The target is a GNAT family N-acetyltransferase from Staphylococcus.

Target sequence: MFEKVDVIDSALLDLLLLANPSKELLLEHLESGECFIYKNNFEVLGCYVLKEINKNRVELLDIAVSENKQGLGIGKKLLSHLFNYVKKSGYAEIIVGTGISSI

Starting minibinder: MKKYKVYFYLGDEPVEVDGKKYPPLNSNEPDEKATKEEMELNAKVFKAFTDDPDIKVELAEEKDEDGEIYYYFLVRF

Structure prediction before any mutation:
Amino acid sequence: MFEKVDVIDSALLDLLLLANPSKELLLEHLESGECFIYKNNFEVLGCYVLKEINKNRVELLDIAVSENKQGLGIGKKLLSHLFNYVKKSGYAEIIVGTGISSI
Amino acid sequence: MKKYKVYFYLGDEPVEVDGKKYPPLNSNEPDEKATKEEMELNAKVFKAFTDDPDIKVELAEEKDEDGEIYYYFLVRF
């Protein structure tokens, strides 16, 4: 079950730290973007963070699957949900960044 | 300074591209420069992982403020 969240608890923060080890940067992402969780009745299984760039584009900032829930297709579910959300919201493109570690 | 970076931790299921299996992408530490060819392969791996025939994944490039080229994926519907 997917849900947009406004309040980030410590468990969700710990999940996102698996993807993004810089807590300072992660908090910036959470302030500027929208966070969605995939959960069951007991726990959060995964989450992602999106940021609007303009009316046509969003950026995928962070996406994480719970470490003990790997191999269950949850990553694909997260991507499928976010693609559908972005499309239904009227955006045409998603930026999925990659970084070059440079000097 | 406005380089696009994604931070993801998706899992251990390998994906197959052109008859080869690759581990899923995890990008919490991109610590070496990739060639354009390597980034094109990464885009194919990401596309294969999504398992979605209705999206297109394109490699895009831009110059940062130091004149260095960086790459990112552009997902289109």
């Amino acid at each position: 079950m997917f849900e947009k969240v406004d309040v980030i608890d410590s468990a969700l923060l710990d999940l996102l730290l698996l993807a993004n080890p810089s807590k300072e940067l992660l908090l910036e992402h959470l302030e500027s973007g929208e966070c969605f969780i995939y959960k069951n009745n007991f726990e959060v299984l995964g989450c992602y963070v999106l940021k609007e760039i303009n009316k046509n584009r969003v950026e995928l900032l962070d996406i994480a699957v719970s470490e003990n829930k790997q191999g269950l297709g949850i990553g694909k579910k997260l991507l499928s949900h976010l693609f559908n959300y972005v499309k239904k919201s009227g955006y045409a493109e998603i930026i999925v960044g990659t970084g070059i570690s440079s000097i | 300074m406005k380089k696009y970076k994604v931070y993801f931790y998706l899992g251990d299921e390998p994906v197959e591209v052109d008859g080869k299996k690759y581990p899923p992408l995890n990008s919490n530490e991109p610590d070496e420069k990739a060639t354009k060819e390597e980034m094109e392969l990464n885009a194919k791996v990401f596309k294969a992982f999504t398992d979605d025939p209705d999206i297109k994944v394109e490699l895009a490039e831009e110059k940062d403020e130091d004149g260095e080229i960086y790459y990112y994926f552009l997902v289109r519907f």

All structures and binding outcomes here are a computer model's predictions, not measurements.

Are p.Glu13Gln and p.Tyr70Phe worth keeping in the binder? Not especially: predicted binding barely changes. Loop residue 13 rests against the target's Gly71 with or without its charge, and strand residue 70 has no stable target contact either way. The starting design remains the template, the best design so far, from which each mutant is made and against which it is judged.

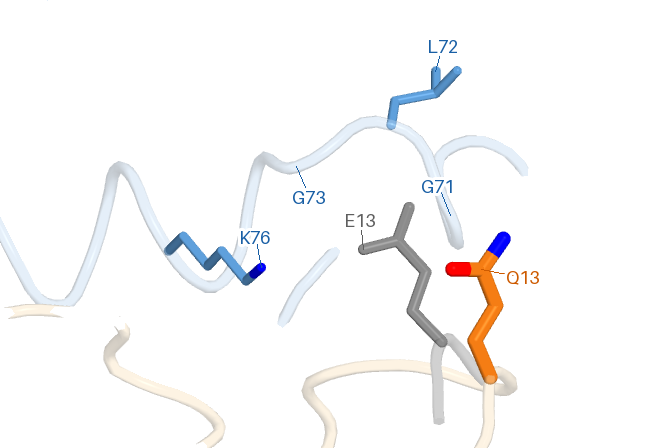
The p.Glu13Gln swap near target Gly71 and Lys76, with the old side chain gray, the new one orange and target residues blue. The close-ups each come from a single predicted structure, whose polar contacts are dashed; the text goes by what most predictions agree on, which may be fewer bonds.

Do p.Tyr7His and p.Phe8Tyr make a better or a worse binder? Neither; the mutant is predicted to be comparable. In the binder's first strand, the smaller histidine gives up target Leu25 and His29 but keeps the backbone hydrogen bonds to Leu61 and Ile63. Binder Tyr8 holds on to target Ile63 and adds Val96 and Gly99.

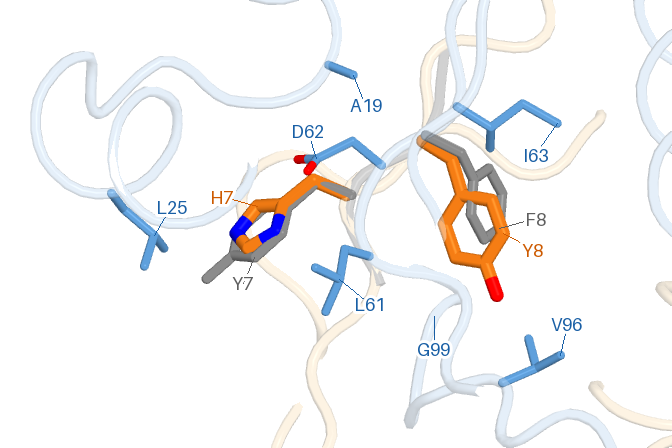
The p.Tyr7His and p.Phe8Tyr swaps with target Ala19, Leu25, Ile63 and Val96.

Would a mutant with p.Tyr4Asn and p.Leu74Tyr bind better or worse than the template? About the same, the model predicts. The short asparagine largely loses the binder loop's packing against target Glu59 and Ile95. In the fifth strand, binder Tyr74 settles against target Glu93, whose salt bridge to binder Arg76 disappears.

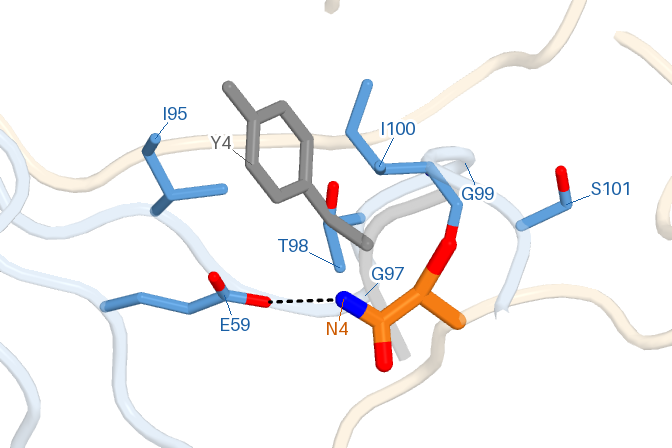
The p.Tyr4Asn swap beside target Glu59, Ile95 and Thr98.

What does p.Tyr4Pro do to binding? Essentially nothing, in the prediction. Proline keeps target Ile95, trades Glu59 for Gly97 and gains a backbone hydrogen bond to Thr98. This loop position does not seem to need an aromatic ring.

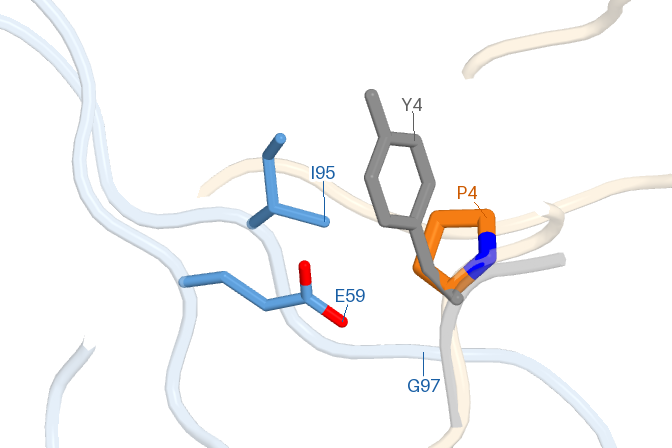
The p.Tyr4Pro swap with target Glu59, Ile95 and Gly97.

Is p.Tyr4Pro worth adopting together with p.Tyr7Lys? Not really; modelled binding hardly moves. Proline now leans only on target Ile95. Lysine, like histidine, loses target Leu25 and His29 while retaining Ala19, Asn20 and the backbone pairing, which may matter more here than the ring.

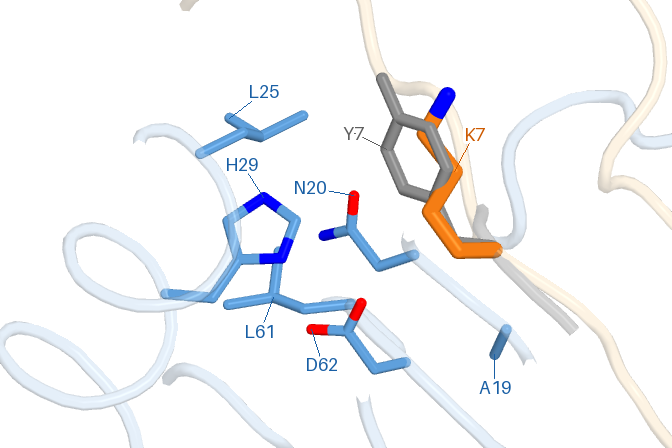
The p.Tyr7Lys swap among target Ala19, Asn20, Leu25 and His29.

Does p.Phe8Tyr alone leave the binder better or worse? Neither, as predicted binding stays similar. The ring still meets target Ile63 and also reaches Val96, while binder Glu13 slips off target Gly71. The added hydroxyl seems tolerated without being useful.

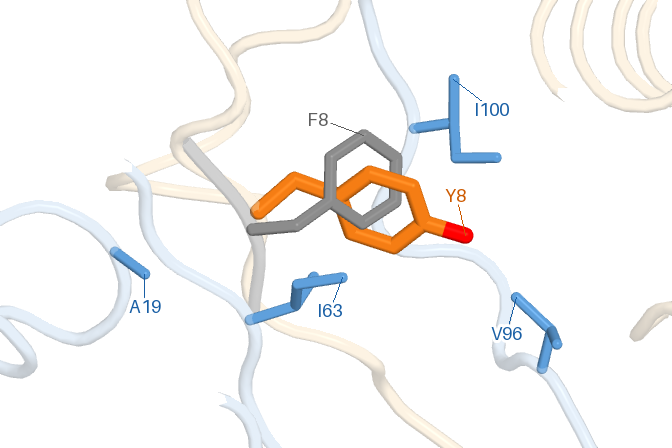
The p.Phe8Tyr swap next to target Ile63 and Val96.

Is there a binding reason to order the p.Ile55His mutant over the template? No, the two are expected to perform alike. Either side chain in this binder loop lies against the target's helical Phe83. New contacts elsewhere, including a backbone hydrogen bond from binder Phe77 to target Ala92, bring no clear benefit.

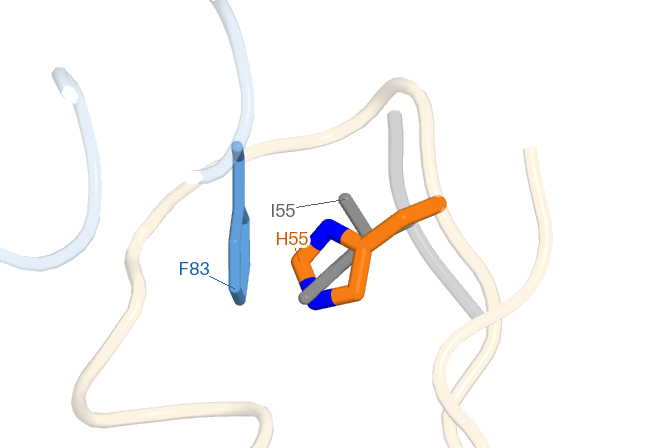
The p.Ile55His swap beside target Phe83.

What effect do p.Val6Ile and p.Thr50Asp have? Computed binding is much the same, although the binder shifts on the target. The bulkier isoleucine loses target Leu60, Val96 and the backbone hydrogen bond to Gly97, while aspartate in the binder's helix keeps threonine's contact with target Phe83. Fresh packing, such as binder Phe8 against target Leu60, may compensate.

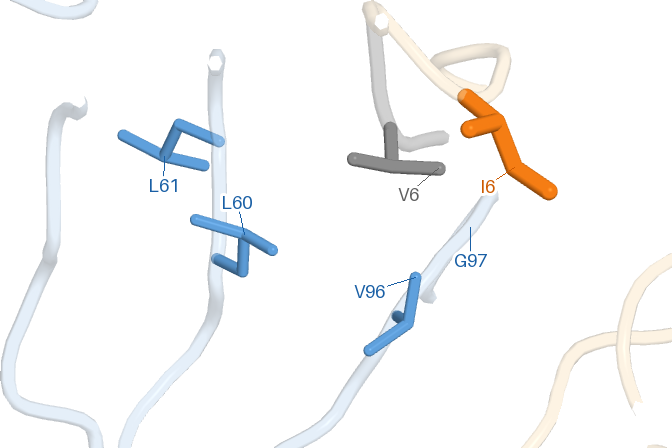
The p.Val6Ile swap with target Leu60, Val96 and Gly97.

Would p.Tyr4Pro plus p.Phe49Gln be worth keeping? Not particularly; the prediction barely changes. Proline makes the same contacts as it does alone. In the binder's helix, Phe49 lies against target Gly75, Lys76 and Leu79, whereas glutamine only grazes the latter two, so that aromatic packing appears dispensable.

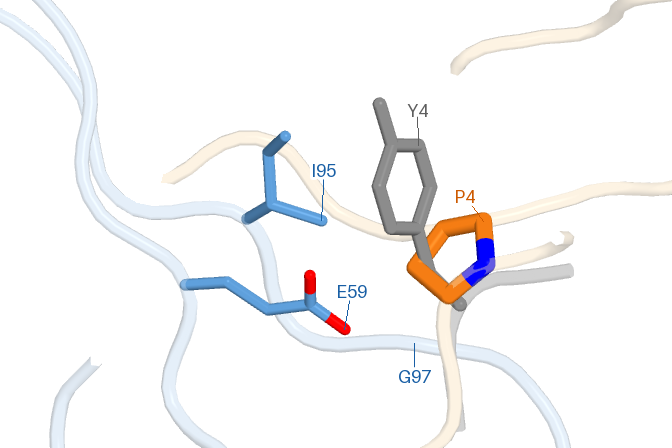
This mutant's p.Tyr4Pro swap near target Glu59, Ile95 and Gly97.

Do p.Leu10Met and p.Phe49His improve or impair the binder? Neither; it is modelled as comparable. The longer methionine keeps target Ile63 and extends from its loop to Gly75 and Leu79, which the histidine largely vacates. Binder Asp51 and Asp52 also gain salt bridges to target Lys76 and Lys87, respectively.

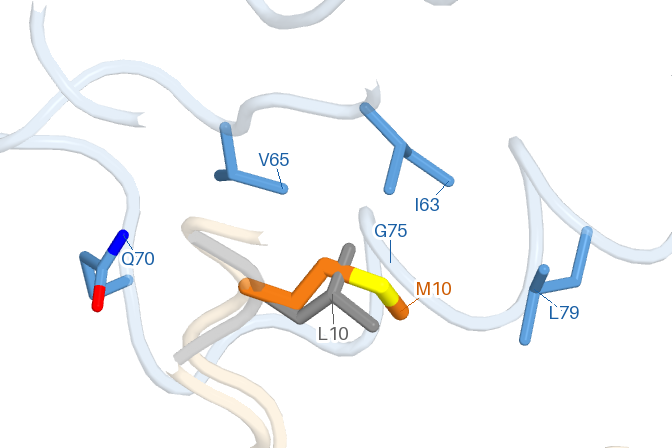
The p.Leu10Met swap with target Ile63, Gly75 and Leu79.

How does a mutant with p.Val6Phe and p.Ile69Lys compare with the template? Its predicted binding is about equal. Phenylalanine stays against target Val96 and Gly97 but loses Leu60 and the backbone hydrogen bond to Gly97. Binder residue 69, in the fifth strand, makes no lasting target contact in either form.

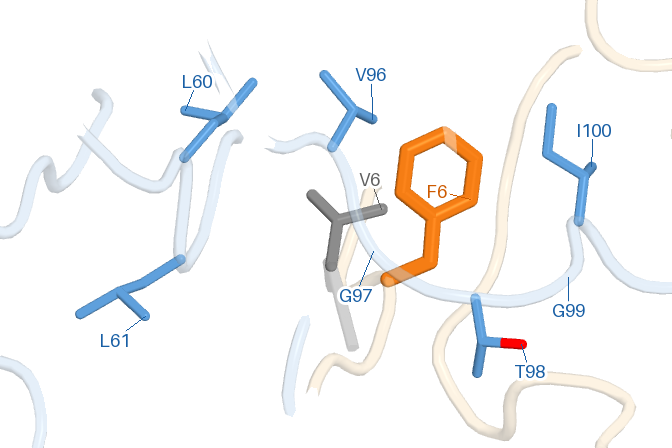
The p.Val6Phe swap among target Leu60, Val96 and Gly97.

What happens to binding with p.Phe49Gln alone? It is predicted to become stronger, and this mutant is the new template. Glutamine again gives up the ring's packing and only skims target Lys76 and Leu79. Elsewhere, binder Val6 gains target Ile100 and a backbone hydrogen bond to Thr98, and binder Tyr7 picks up target Asp62.

Removing the ring may let the first strand seat better. If so, the effect depends on context, since neither glutamine paired with p.Tyr4Pro nor histidine paired with p.Leu10Met gives a predicted gain.

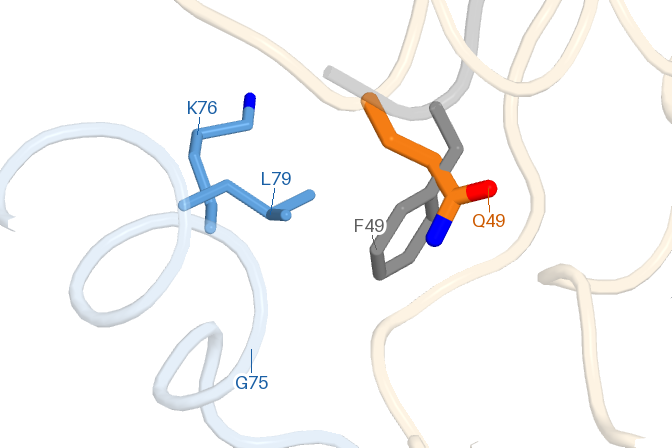
The p.Phe49Gln swap beside target Gly75, Lys76 and Leu79.

Are p.Val6Ser and p.Asn26Glu worth adding? Yes, predicted binding improves, and both join Gln49 in the template. Serine gives up valine's packing against target Val96 and Ile100, but its hydroxyl hydrogen-bonds to the backbone of Leu60 and Gly97. Its own backbone pairs with target Gly97 instead of Thr98.

Binder loop residue 26 loses its backbone hydrogen bond to target Ser101, while binder Tyr4 gains one to target Gly99. A small polar side chain plausibly suits the target backbone around position 6, but the swaps arrive together, so neither can take sole credit.

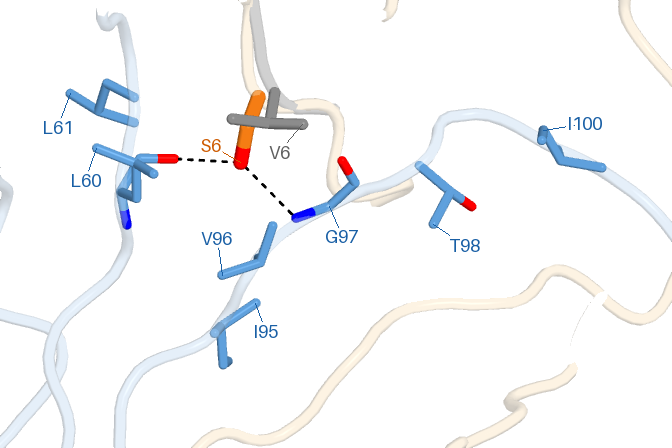
The p.Val6Ser swap with target Leu60, Val96, Gly97 and Thr98.

Does p.Ser6Phe make this binder better or worse? Worse, by the model's estimate, so serine stays. The ring touches target Val96 and Gly97 but cannot replace the hydrogen bonds to Leu60 and Gly97. Backbone bonds from binder Tyr4 and Glu32 to the target also vanish. Phenylalanine is tolerated in place of valine in the earlier double mutant, which suggests that the cost here lies in losing serine.

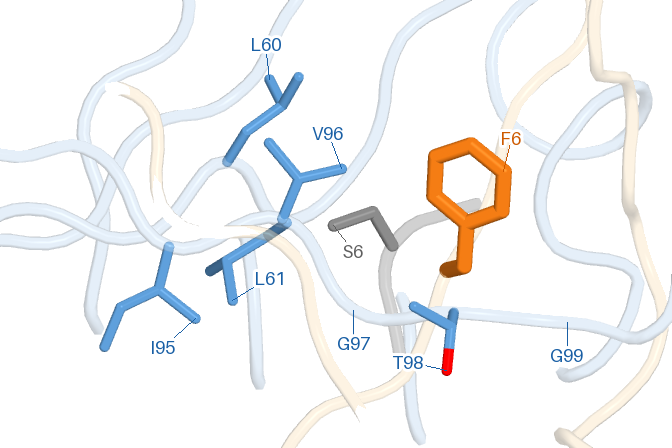
The p.Ser6Phe swap near target Leu60, Val96 and Gly97.

Would the p.Glu32Phe mutant bind more or less tightly than the template? About equally, according to the prediction. Glutamate in this binder loop rests on target Ile100 and pairs with the backbone of Ser101, while phenylalanine merely brushes that stretch. Those contacts seem expendable on their own.

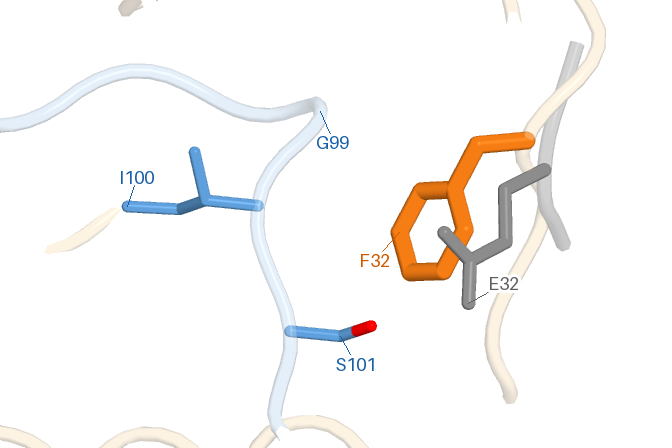
The p.Glu32Phe swap beside target Gly99, Ile100 and Ser101.

What consequence does p.Tyr7Arg have? Predicted binding weakens, and the template keeps tyrosine. Arginine preserves the backbone pairing but loses target Leu25 and His29. Histidine and lysine shed the same contacts without a net penalty in earlier double mutants, so that is probably not the whole reason. The difference may lie in the further contacts lost here, from binder Tyr4, Glu32 and Lys33 to target Gly99, Ile100 and Ser101.

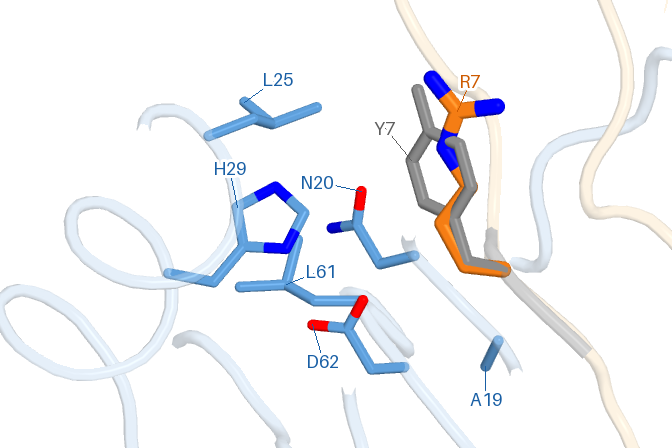
The p.Tyr7Arg swap among target Ala19, Leu25, His29 and Asp62.

Should p.Lys5Leu and p.Leu10Phe be kept? No, modelled binding declines. Strand residue 5 touches target Gly99 either way, and phenylalanine retains the loop's contacts with target Ile63, Gln70 and Gly75 while adding Leu79. The contacts do not explain the decline, and neither swap can be singled out.

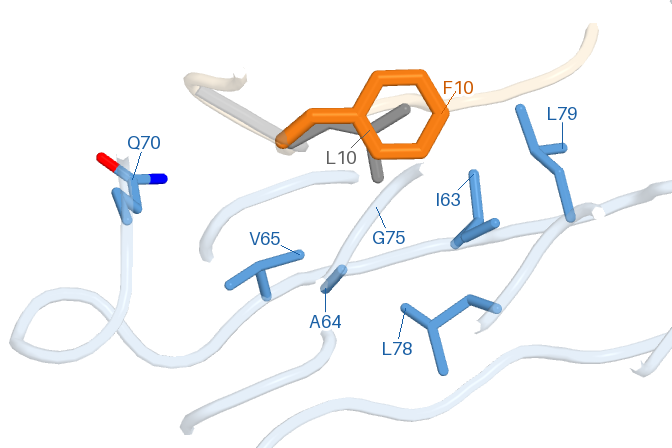
The p.Leu10Phe swap with target Ile63, Gln70, Gly75 and Leu79.

Do p.Glu32Gln and p.Leu74Phe give a better or a worse binder? A worse one, the model predicts, so neither is kept. Phenylalanine sits against target Glu93 and Ile95, which leucine hardly reaches, but glutamine loses the backbone bond to Ser101 and most of the contact with Ile100. Binder Tyr4 and Lys5 also let go of target Gly99, and binder Ser6 loses its packing with target Leu60. Since p.Glu32Phe is tolerated, this wider loosening may be the cause.

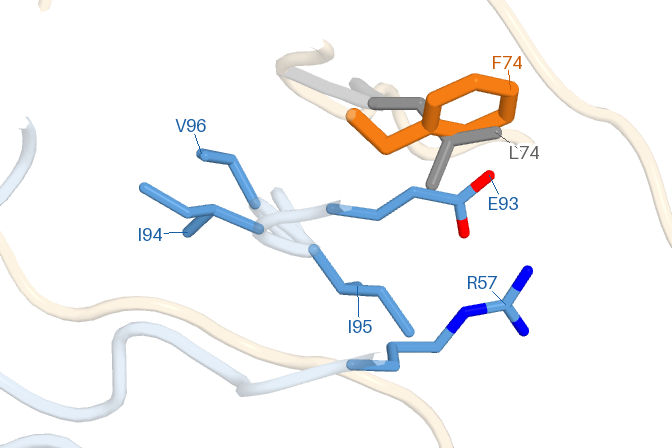
The p.Leu74Phe swap near target Arg57, Glu93 and Ile95.

The best design overall carries p.Val6Ser, p.Asn26Glu and p.Phe49Gln. It is predicted to bind far better than the starting design, and its interface is modelled with confidence.

Final sequence: MKKYKSYFYLGDEPVEVDGKKYPPLESNEPDEKATKEEMELNAKVFKAQTDDPDIKVELAEEKDEDGEIYYYFLVRF

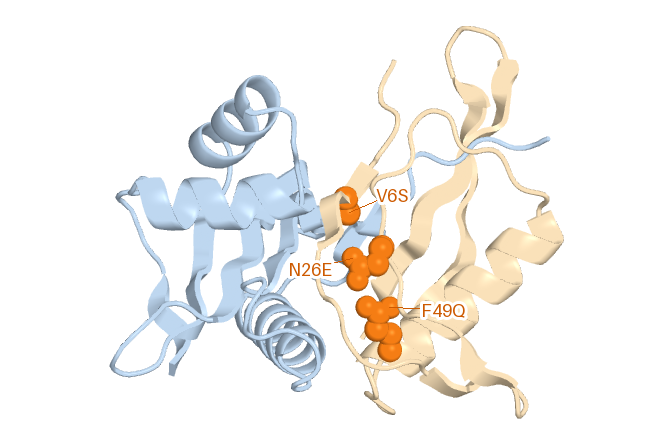
The final complex, with the target pale blue, the binder pale orange and the side chains that differ from the start as orange spheres.

For this target, the predictions favor a binder that pairs backbone to backbone along two stretches. Binder Ser6, Tyr7 and Tyr9 bond to target Gly97, Leu61, Ile63 and Val65, while binder Tyr71, Phe73 and Val75 bond to target Ile100, Val96 and Ile94. Hydrophobic binder residues Phe46, Val75 and Phe77 cover the target helix around Phe83. Binder Lys2, Asp51 and Arg76 add salt bridges to target Glu59, Lys76 and Glu93, though no swap tests them directly.

Among the positions varied, the predictions favor a small hydrogen-bonding side chain at binder position 6, adopted alongside glutamate at 26, with glutamine over phenylalanine at 49 and tyrosine retained at 7. Positions 4, 8, 13 and 55 accept the swaps tried on the starting design. On the final template, the predictions argue against phenylalanine at 6, arginine at 7, leucine at 5 with phenylalanine at 10, and glutamine at 32 with phenylalanine at 74. Extra hydrophobic bulk is no reliable route to stronger predicted binding, and preserving hydrogen bonds to the target's backbone looks the safer choice.